Fitting a nanobody to a thiamine-binding protein domain

The surface this nanobody covers is almost entirely helical, with valines set among polar and charged side chains and a loop at one edge. It belongs to a thiamine-binding protein domain-containing protein, and the sequence shown may be just one domain. Every structure and binding outcome here comes from prediction rather than measurement.

Target: MATVTAGFQVLPNGKDVDTDGVIPKIVEVVQNSGLTYHVGPMETVIEGSIDDVFNVIKSAQQVGIDEGASDVLTNIKLHYHKDGVSIKDKLTHVNEGMQGK

Starting nanobody: QVQLQESGGGSVQPGGSLTLSCAASGYTYRLFVMGWFRQAPGKENEGVAAIRTITGRTTYADSVKGRFTISRDNAKDTVYLRMNSLKPEDTAIYYCASGKYLLRSGWDFDYWGQGTQVTVSS

The predicted pose of the binder on its target:
Amino acid sequence: MATVTAGFQVLPNGKDVDTDGVIPKIVEVVQNSGLTYHVGPMETVIEGSIDDVFNVIKSAQQVGIDEGASDVLTNIKLHYHKDGVSIKDKLTHVNEGMQGK
Amino acid sequence: QVQLQESGGGSVQPGGSLTLSCAASGYTYRLFVMGWFRQAPGKENEGVAAIRTITGRTTYADSVKGRFTISRDNAKDTVYLRMNSLKPEDTAIYYCASGKYLLRSGWDFDYWGQGTQVTVSS
């Protein structure tokens, strides 16, 4: 199976949910997945098989529900290429001389 | 590899109690869910109880709600099933199970123990 990359953001809603407390647990799901990832300020990017990627995202959504959200909005951007696509490939030309603060 | 080892099975009279434990080893930090299944003679496997490792949320089969309690020792990667008010219908082989992800049903697990026998008879 070709490697995909996905950017996603989990947005839990509800009066009883501590959204700031939920974020570290969502990151823990990604960390525990064993997939290559990058946590950004707007979204988390993960890399793996399409099945692994969607399983991670489904688990991340469930963290929101487990922590008291009434609903979860999840934004997903998926990049598929028949030969695979990786986070490293996307950053090939950016990292040269672009190590900013 | 994740390895699961059950213990605590045995024979008990109706109304009695047992506590099962399941020790996980290997790459356990990759587990999202741990839980228990059982198989009675001539029946399909059924999910009994599950716990989400990151959030601590628990799920129970209707047949055991109020009688069984699942818990986890975070420090030892060990899951427990406290079984109270046991009935002859609870007689089964109990399997520890764990999953890398939460799948569609919430009972679809990747790793399984060898099982421990629980017998409830008068």
């Amino acid at each position: 199976m070709a490697t995909v990359t996905a950017g996603f953001q989990v947005l839990p809603n509800g009066k009883d949910v501590d959204t700031d407390g939920v974020i570290p647990k969502i990151v823990e799901v990604v960390q525990n997945s064993g997939l290559t990832y990058h946590v950004g300020p707007m979204e988390t990017v993960i890399e793996g098989s399409i099945d692994d990627v969607f399983n991670v995202i489904k688990s991340a959504q469930q963290v929101g529900i487990d922590e008291g959200a009434s609903d979860v909005l999840t934004n997903i951007k998926l990049h598929y290429h028949k030969d695979g696509v990786s986070i490293k490939d996307k950053l090939t030309h950016v990292n040269e001389g672009m190590q900013g603060k | 590899q994740v390895q699961l080892q059950e213990s605590g099975g045995g024979s008990v009279q109706p109304g009695g109690s047992l506590t099962l434990s399941c020790a996980a080893s290997g790459y356990t930090y990759r587990l999202f869910v741990m839980g228990w299944f059982r198989q009675a003679p001539g029946k399909e496997n059924e999910g009994v109880a599950a716990i989400r490792t990151i959030t601590g949320r628990t799920t129970y089969a209707d047949s055991v709600k109020g009688r069984f309690t699942i818990s986890r020792d975070n420090a030892k990667d060990t899951v427990y099933l406290r079984m109270n008010s046991l009935k002859p219908e609870d007689t089964a082989i109990y399997y520890c199970a764990s999953g890398k992800y939460l799948l569609r049903s919430g009972w679809d697990f990747d790793y399984w123990g060898q099982g421990t026998q629980v017998t409830v008879s008068s």

Numbering runs sequentially along each chain, without an antibody numbering scheme. All substitutions are in the binder's antigen-binding loops, CDR1, CDR2 and CDR3. Each round alters the incumbent, the best design so far, and is compared with it.

1. What happens with Arg30His + Ile54Tyr + Arg57His + Leu102Gln, spread over all three loops? The variant ranks far worse. In the incumbent, Arg30 grazes target Asn32 and Ser33, and Ile54 rests on target Lys25, Glu28 and Val29. Arg57 hydrogen-bonds to the backbone of target Asp66, while Leu102 leans on target Gln62 and bonds through its backbone to target Ser59. The variant cannot be placed reliably, and no single substitution can be blamed.

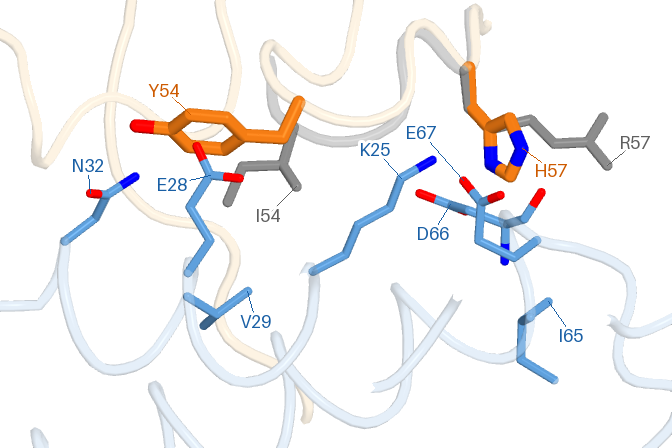
Ile54Tyr and Arg57His overlaid on the incumbent's pose near target Lys25, Glu28, Val29 and Asp66, with old side chains gray, new ones orange and target residues blue. Dashes in these pictures mark polar contacts in a single prediction; the text goes by what most predictions agree on, which may be fewer bonds.

2. How does Tyr101Lys fare in CDR3? Predicted binding is far weaker. The tyrosine lies against target Asp52, Asn55 and Val56, whereas the lysine variant has no dependable pose. Lysine could in principle pair with the aspartate, but a flexible chain may be a poor replacement for a broad ring.

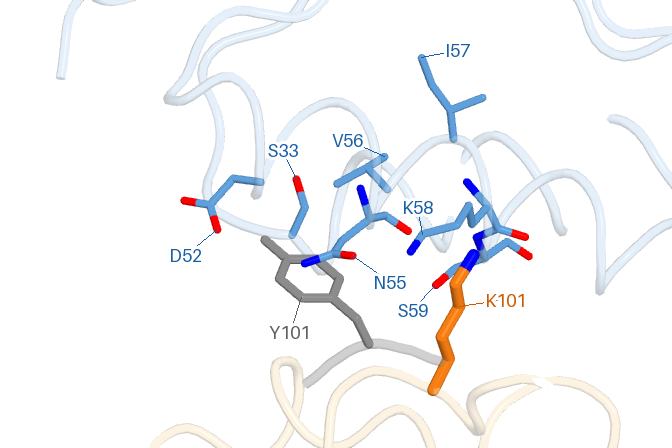
Tyr101Lys overlaid on the incumbent's pose, with target Asp52, Asn55 and Val56.

3. What about Tyr101His at the same position? This is a large predicted loss, with the binder's placement left uncertain. Histidine is aromatic but smaller and more polar than tyrosine, so a ring alone seems insufficient to cover target Asn55 and Val56.

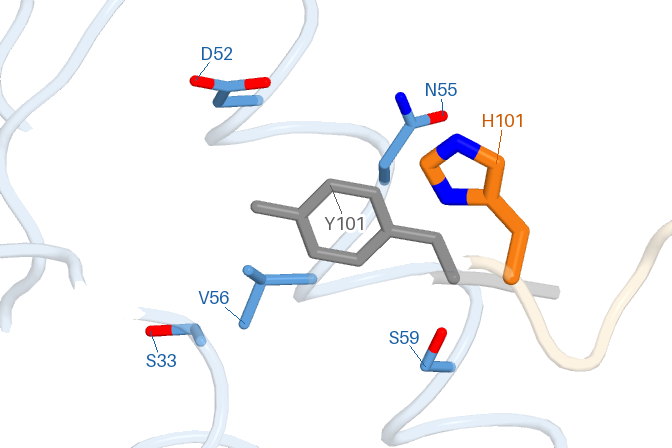
Tyr101His beside target Asp52, Asn55 and Val56.

4. What does Thr55Arg do in CDR2? It is predicted to diminish binding sharply. Threonine nestles against target Val63, Asp66 and Glu67 and hydrogen-bonds to Asp66. Those acids might seem to invite arginine, yet no trustworthy pose emerges. The site may lack room for a long side chain.

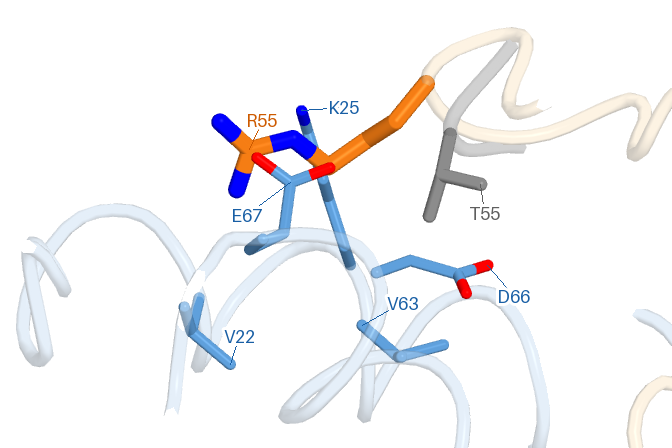
Thr55Arg overlaid on the incumbent's pose, with target Val63, Asp66 and Glu67.

5. Where does Tyr101Leu rank? Far worse than the incumbent, and without a settled position on the target. Leucine offers a hydrophobic partner for target Val56, but lacks tyrosine's flat face and polar tip, which may matter beside target Asp52 and Asn55.

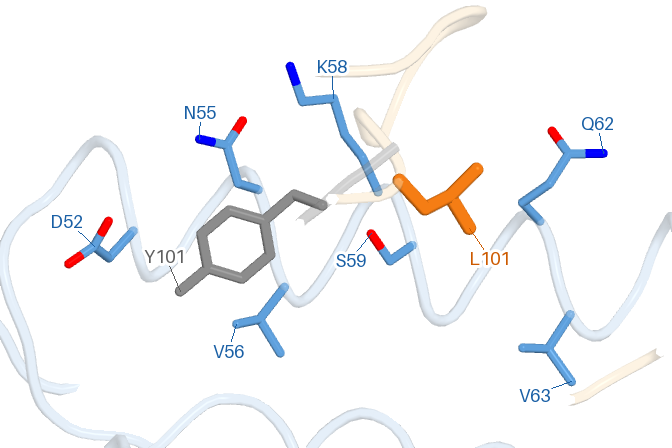
Tyr101Leu overlaid on the incumbent's pose, with target Asp52, Asn55 and Val56.

6. How does Arg30Thr, in CDR1, compare? Predicted binding is much weaker, and the complex no longer forms convincingly. Arg30 only brushes target Asn32 and Ser33, so its contacts do not explain a loss this large.

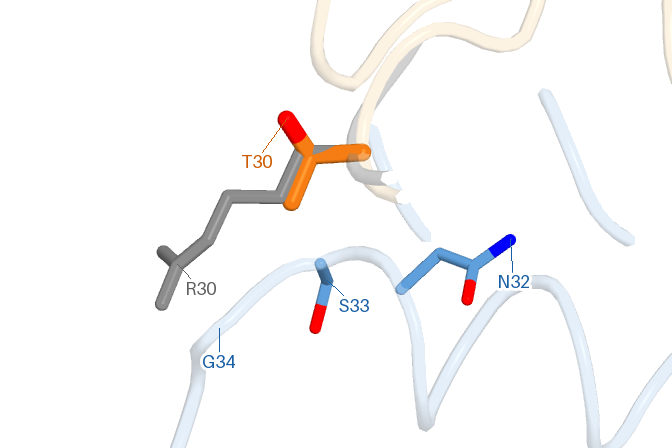
Arg30Thr overlaid on the incumbent's pose, with target Asn32, Ser33 and Gly34.

7. What follows from Arg52Tyr in CDR2? A large predicted loss. The arginine lies along target Gln62 and forms a salt bridge, a pairing of opposite charges, with target Asp66. Neutral tyrosine cannot make that bridge, which plausibly explains why the variant finds no reliable placement.

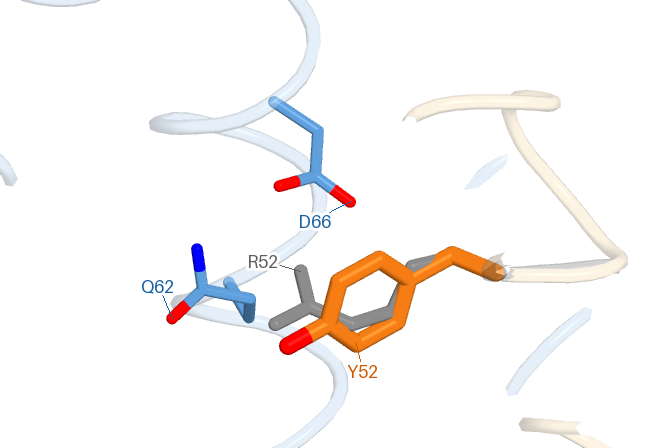
Arg52Tyr overlaid on the incumbent's pose, with target Gln62 and Asp66.

8. What is the effect of Leu103Ser in CDR3? It ranks worse. Neither side chain touches the target consistently, but binder Phe32 loses its contact with target Val29. The leucine may support the binding loops from behind.

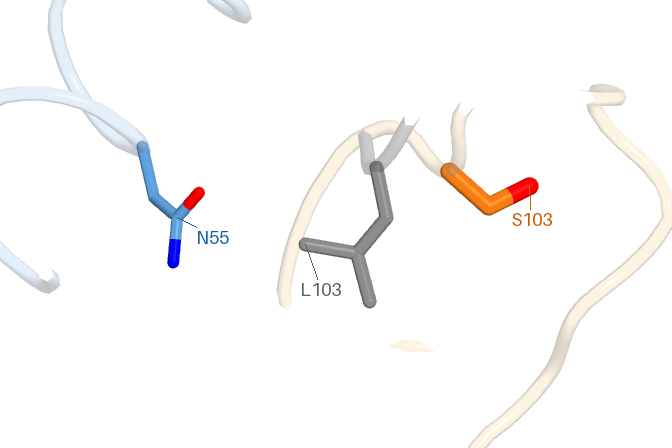
Leu103Ser near target Asn55.

9. How does Tyr101Pro turn out? It is predicted to diminish binding greatly, leaving the pose unresolved. Proline removes the aromatic surface facing target Asp52, Asn55 and Val56, and it also restricts the backbone, which could bend CDR3.

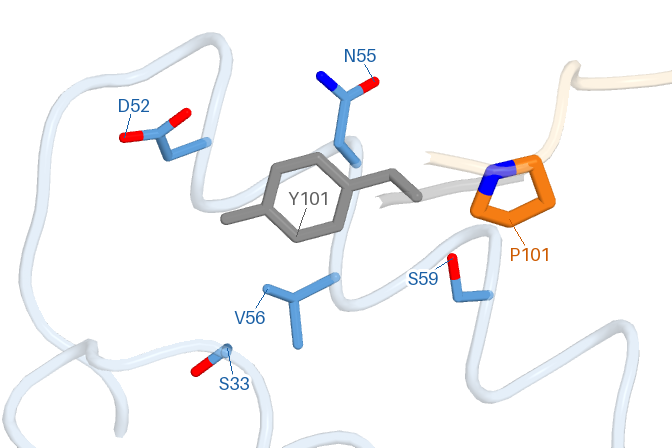
Tyr101Pro overlaid on the incumbent's pose, with target Asp52, Asn55 and Val56.

10. And Tyr101Ser? The variant ranks far worse, with no credible docking position. Serine keeps a hydroxyl but holds it close to the backbone, and is probably too small to span the patch from target Asp52 to Val56.

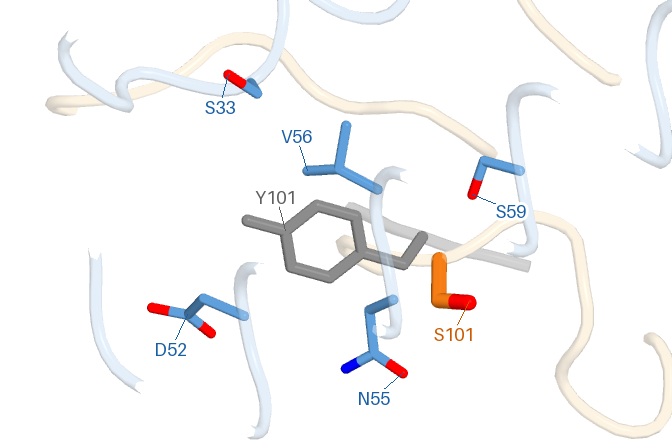
Tyr101Ser beside target Asp52, Asn55 and Val56.

11. What comes of Leu102Ala in CDR3? It is a predicted gain, and the variant becomes the incumbent. The backbone hydrogen bond to target Ser59 survives, and where leucine leaned on target Gln62, alanine sits against Ser59 itself. A small side chain may let the loop settle closer to the helix.

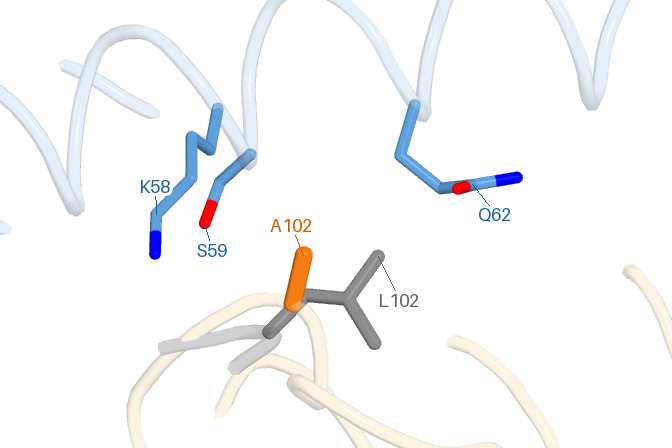
Leu102Ala with target Lys58, Ser59 and Gln62.

12. How does Phe32His perform in CDR1? Predicted binding is far weaker. In the incumbent, the phenylalanine covers target Val29, Ser59, Gln62 and Val63, while histidine reaches only target Val29 and Asn32. The binder shifts, and its Ala102 no longer rests against target Ser59. The two valines likely prefer a nonpolar ring.

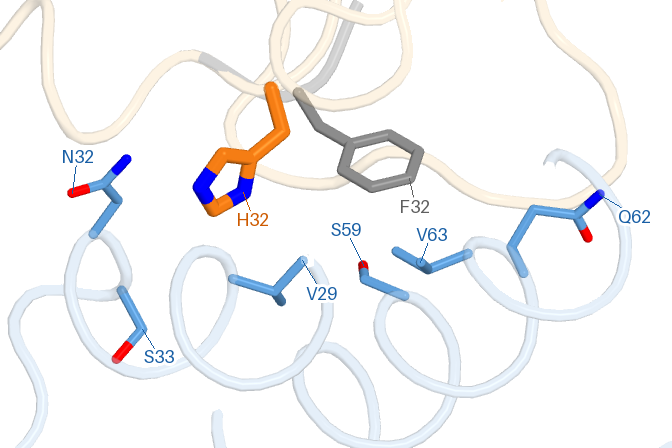
Phe32His among target Val29, Asn32, Ser59, Gln62 and Val63.

13. What does Tyr29Arg bring to CDR1? It ranks better and is carried forward. Both residues hydrogen-bond through their backbone to target Asn32, and arginine gives up tyrosine's additional packing there. With nothing visibly added, the contacts leave this gain unexplained.

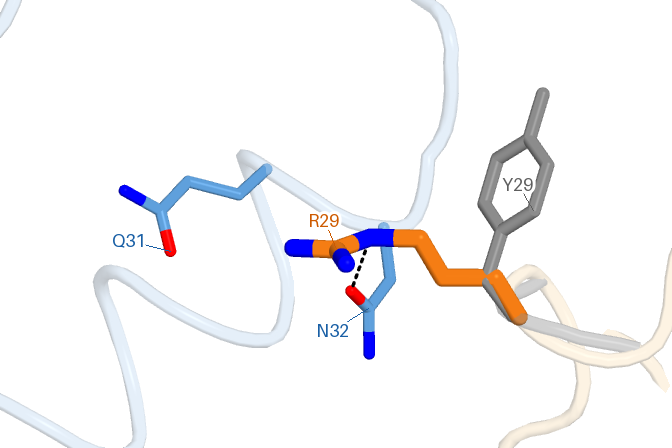
Tyr29Arg next to target Gln31 and Asn32.

14. How does Tyr101Asn fare on this background? It is predicted to diminish binding. Tyrosine now hydrogen-bonds to target Asp52 and lies against target Asn55 and Val56, but asparagine keeps only the Asn55 contact. Binder Arg52 also loses its packing against target Asp66. The shorter side chain apparently cannot reach across the patch.

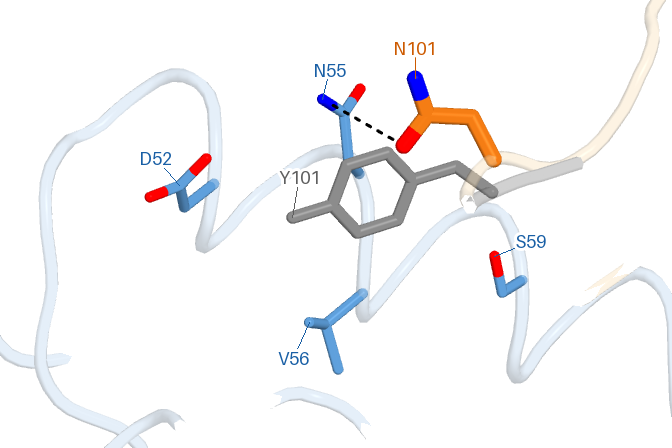
Tyr101Asn with target Asp52, Asn55 and Val56.

15. What results from Arg29Lys + Ile54Val + Arg57Lys + Arg104Asp, across all three loops? Predicted binding is stronger, and the whole set enters the incumbent. Arg104 had no lasting target contact, whereas Asp104 forms a salt bridge with target Lys58. Val54 keeps isoleucine's contacts with target Lys25, Glu28 and Val29. Lys29 touches target Asn32 and Lys57 touches target Asp66, each without the earlier hydrogen bond, and binder Phe32 loses target Val63. The new charge pair is an appealing explanation, but no variant isolates it.

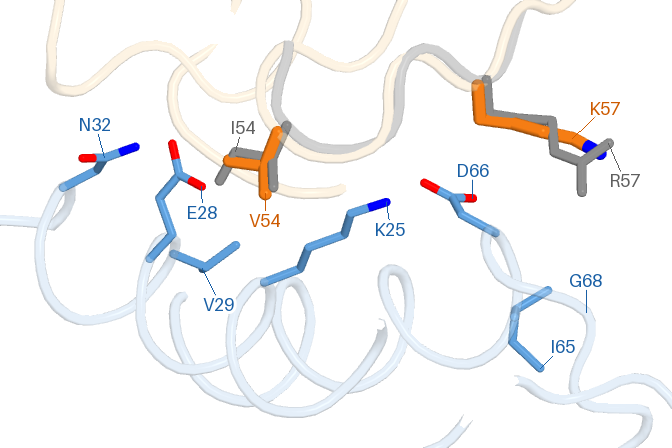
Ile54Val and Arg57Lys with target Lys25, Glu28, Val29 and Asp66.

16. What about Lys29Arg + Arg30Asp + Ala102Val + Ser105Asp, in CDR1 and CDR3? The combination ranks worse. In the incumbent, Arg30 hydrogen-bonds to the backbone of target Ser33 and pairs with target Asp52, while Asp30 merely rests on Ser33. Val102 only skims target Lys58, Ser59 and Gln62, without alanine's backbone bond to Ser59, and binder Asp104 loses its bridge to Lys58. Binder position 29 still touches target Asn32, and position 105 stays out of steady contact. Charge reversal at 30 and bulk at 102 are both plausible causes, but cannot be separated.

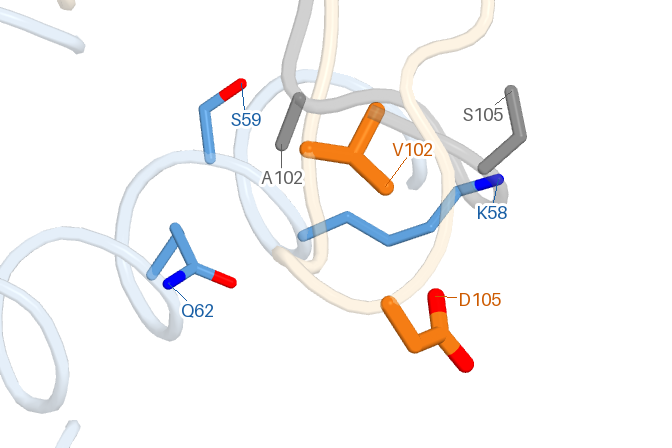
Ala102Val and Ser105Asp near target Lys58, Ser59 and Gln62.

17. Where does the reversal Ala102Leu land? It is a predicted loss. Leucine keeps the backbone bond to target Ser59 and the contact with target Gln62, but gives up alanine's snug fit against Ser59. Binder Phe32 also loses touch with Gln62. Together with round 11, this suggests that leucine crowds the site.

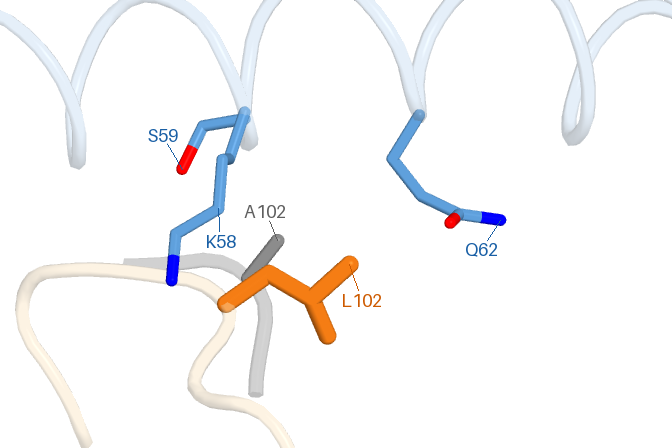
Ala102Leu with target Lys58, Ser59 and Gln62.

18. How does Arg52Met compare in CDR2? Predicted binding is much weaker. Arginine lies against target Gln62 and Asp66 and salt-bridges to the latter, while methionine hardly reaches Asp66. Binder Lys29 also comes away from target Asn32. Methionine is long and flexible but neutral, so this result, like that for tyrosine, points to a need for the charge.

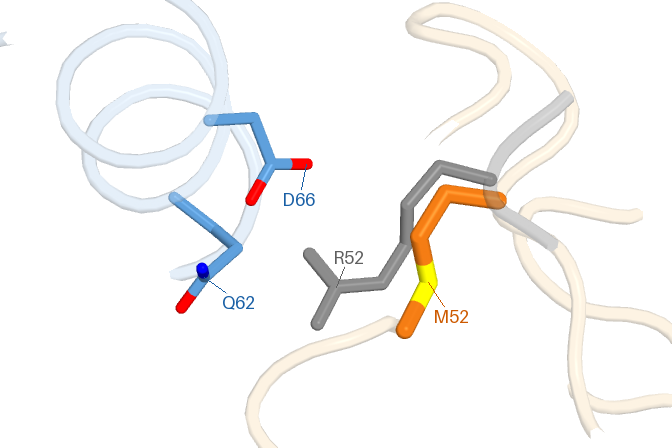
Arg52Met with target Gln62 and Asp66.

19. What happens with Thr55Phe in CDR2? It ranks far worse, and the binder has no assured placement. Phenylalanine cannot supply threonine's hydrogen bond to target Asp66. Like arginine, it may also be too bulky beside target Val63 and Glu67.

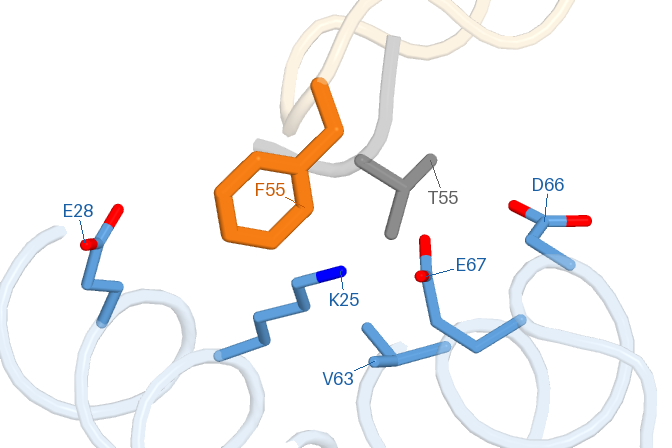
Thr55Phe overlaid on the incumbent's pose, with target Val63, Asp66 and Glu67.

The best design overall comes from round 15 and differs from the start by Tyr29Lys + Ile54Val + Arg57Lys + Leu102Ala + Arg104Asp. It ranks far better than the starting nanobody, although confidence in its predicted interface is only moderate.

Final nanobody: QVQLQESGGGSVQPGGSLTLSCAASGYTKRLFVMGWFRQAPGKENEGVAAIRTVTGKTTYADSVKGRFTISRDNAKDTVYLRMNSLKPEDTAIYYCASGKYALDSGWDFDYWGQGTQVTVSS

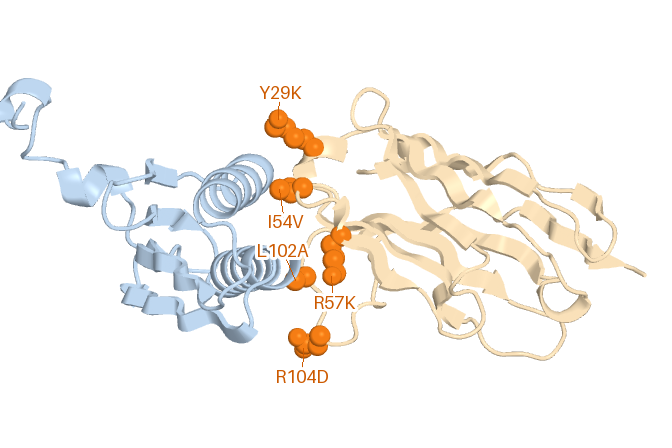
The whole final complex, with the target pale blue, the binder pale orange and side chains that differ from the start as orange spheres.

So what does this target want? The predictions favor two aromatic anchors on the binder: Phe32 over target Val29, Ser59 and Gln62, and Tyr101 across target Asn55 and Val56 with a hydrogen bond to Asp52. Around target Asp66, they favor a positive arginine at binder position 52 and a small hydrogen-bonding threonine at 55. Against target Ser59, they favor a compact alanine at binder position 102, with its backbone bond intact.

They also favor keeping binder Arg30, which pairs with target Asp52 in the final model, and Leu103, whose role seems indirect. Binder Asp104 opposite target Lys58, Val54 on target Val29, and the lysines at 29 and 57 are supported only as a group. The predictions argue against replacing either aromatic anchor, removing the charge at binder positions 30 or 52, or adding bulk at 55 or 102.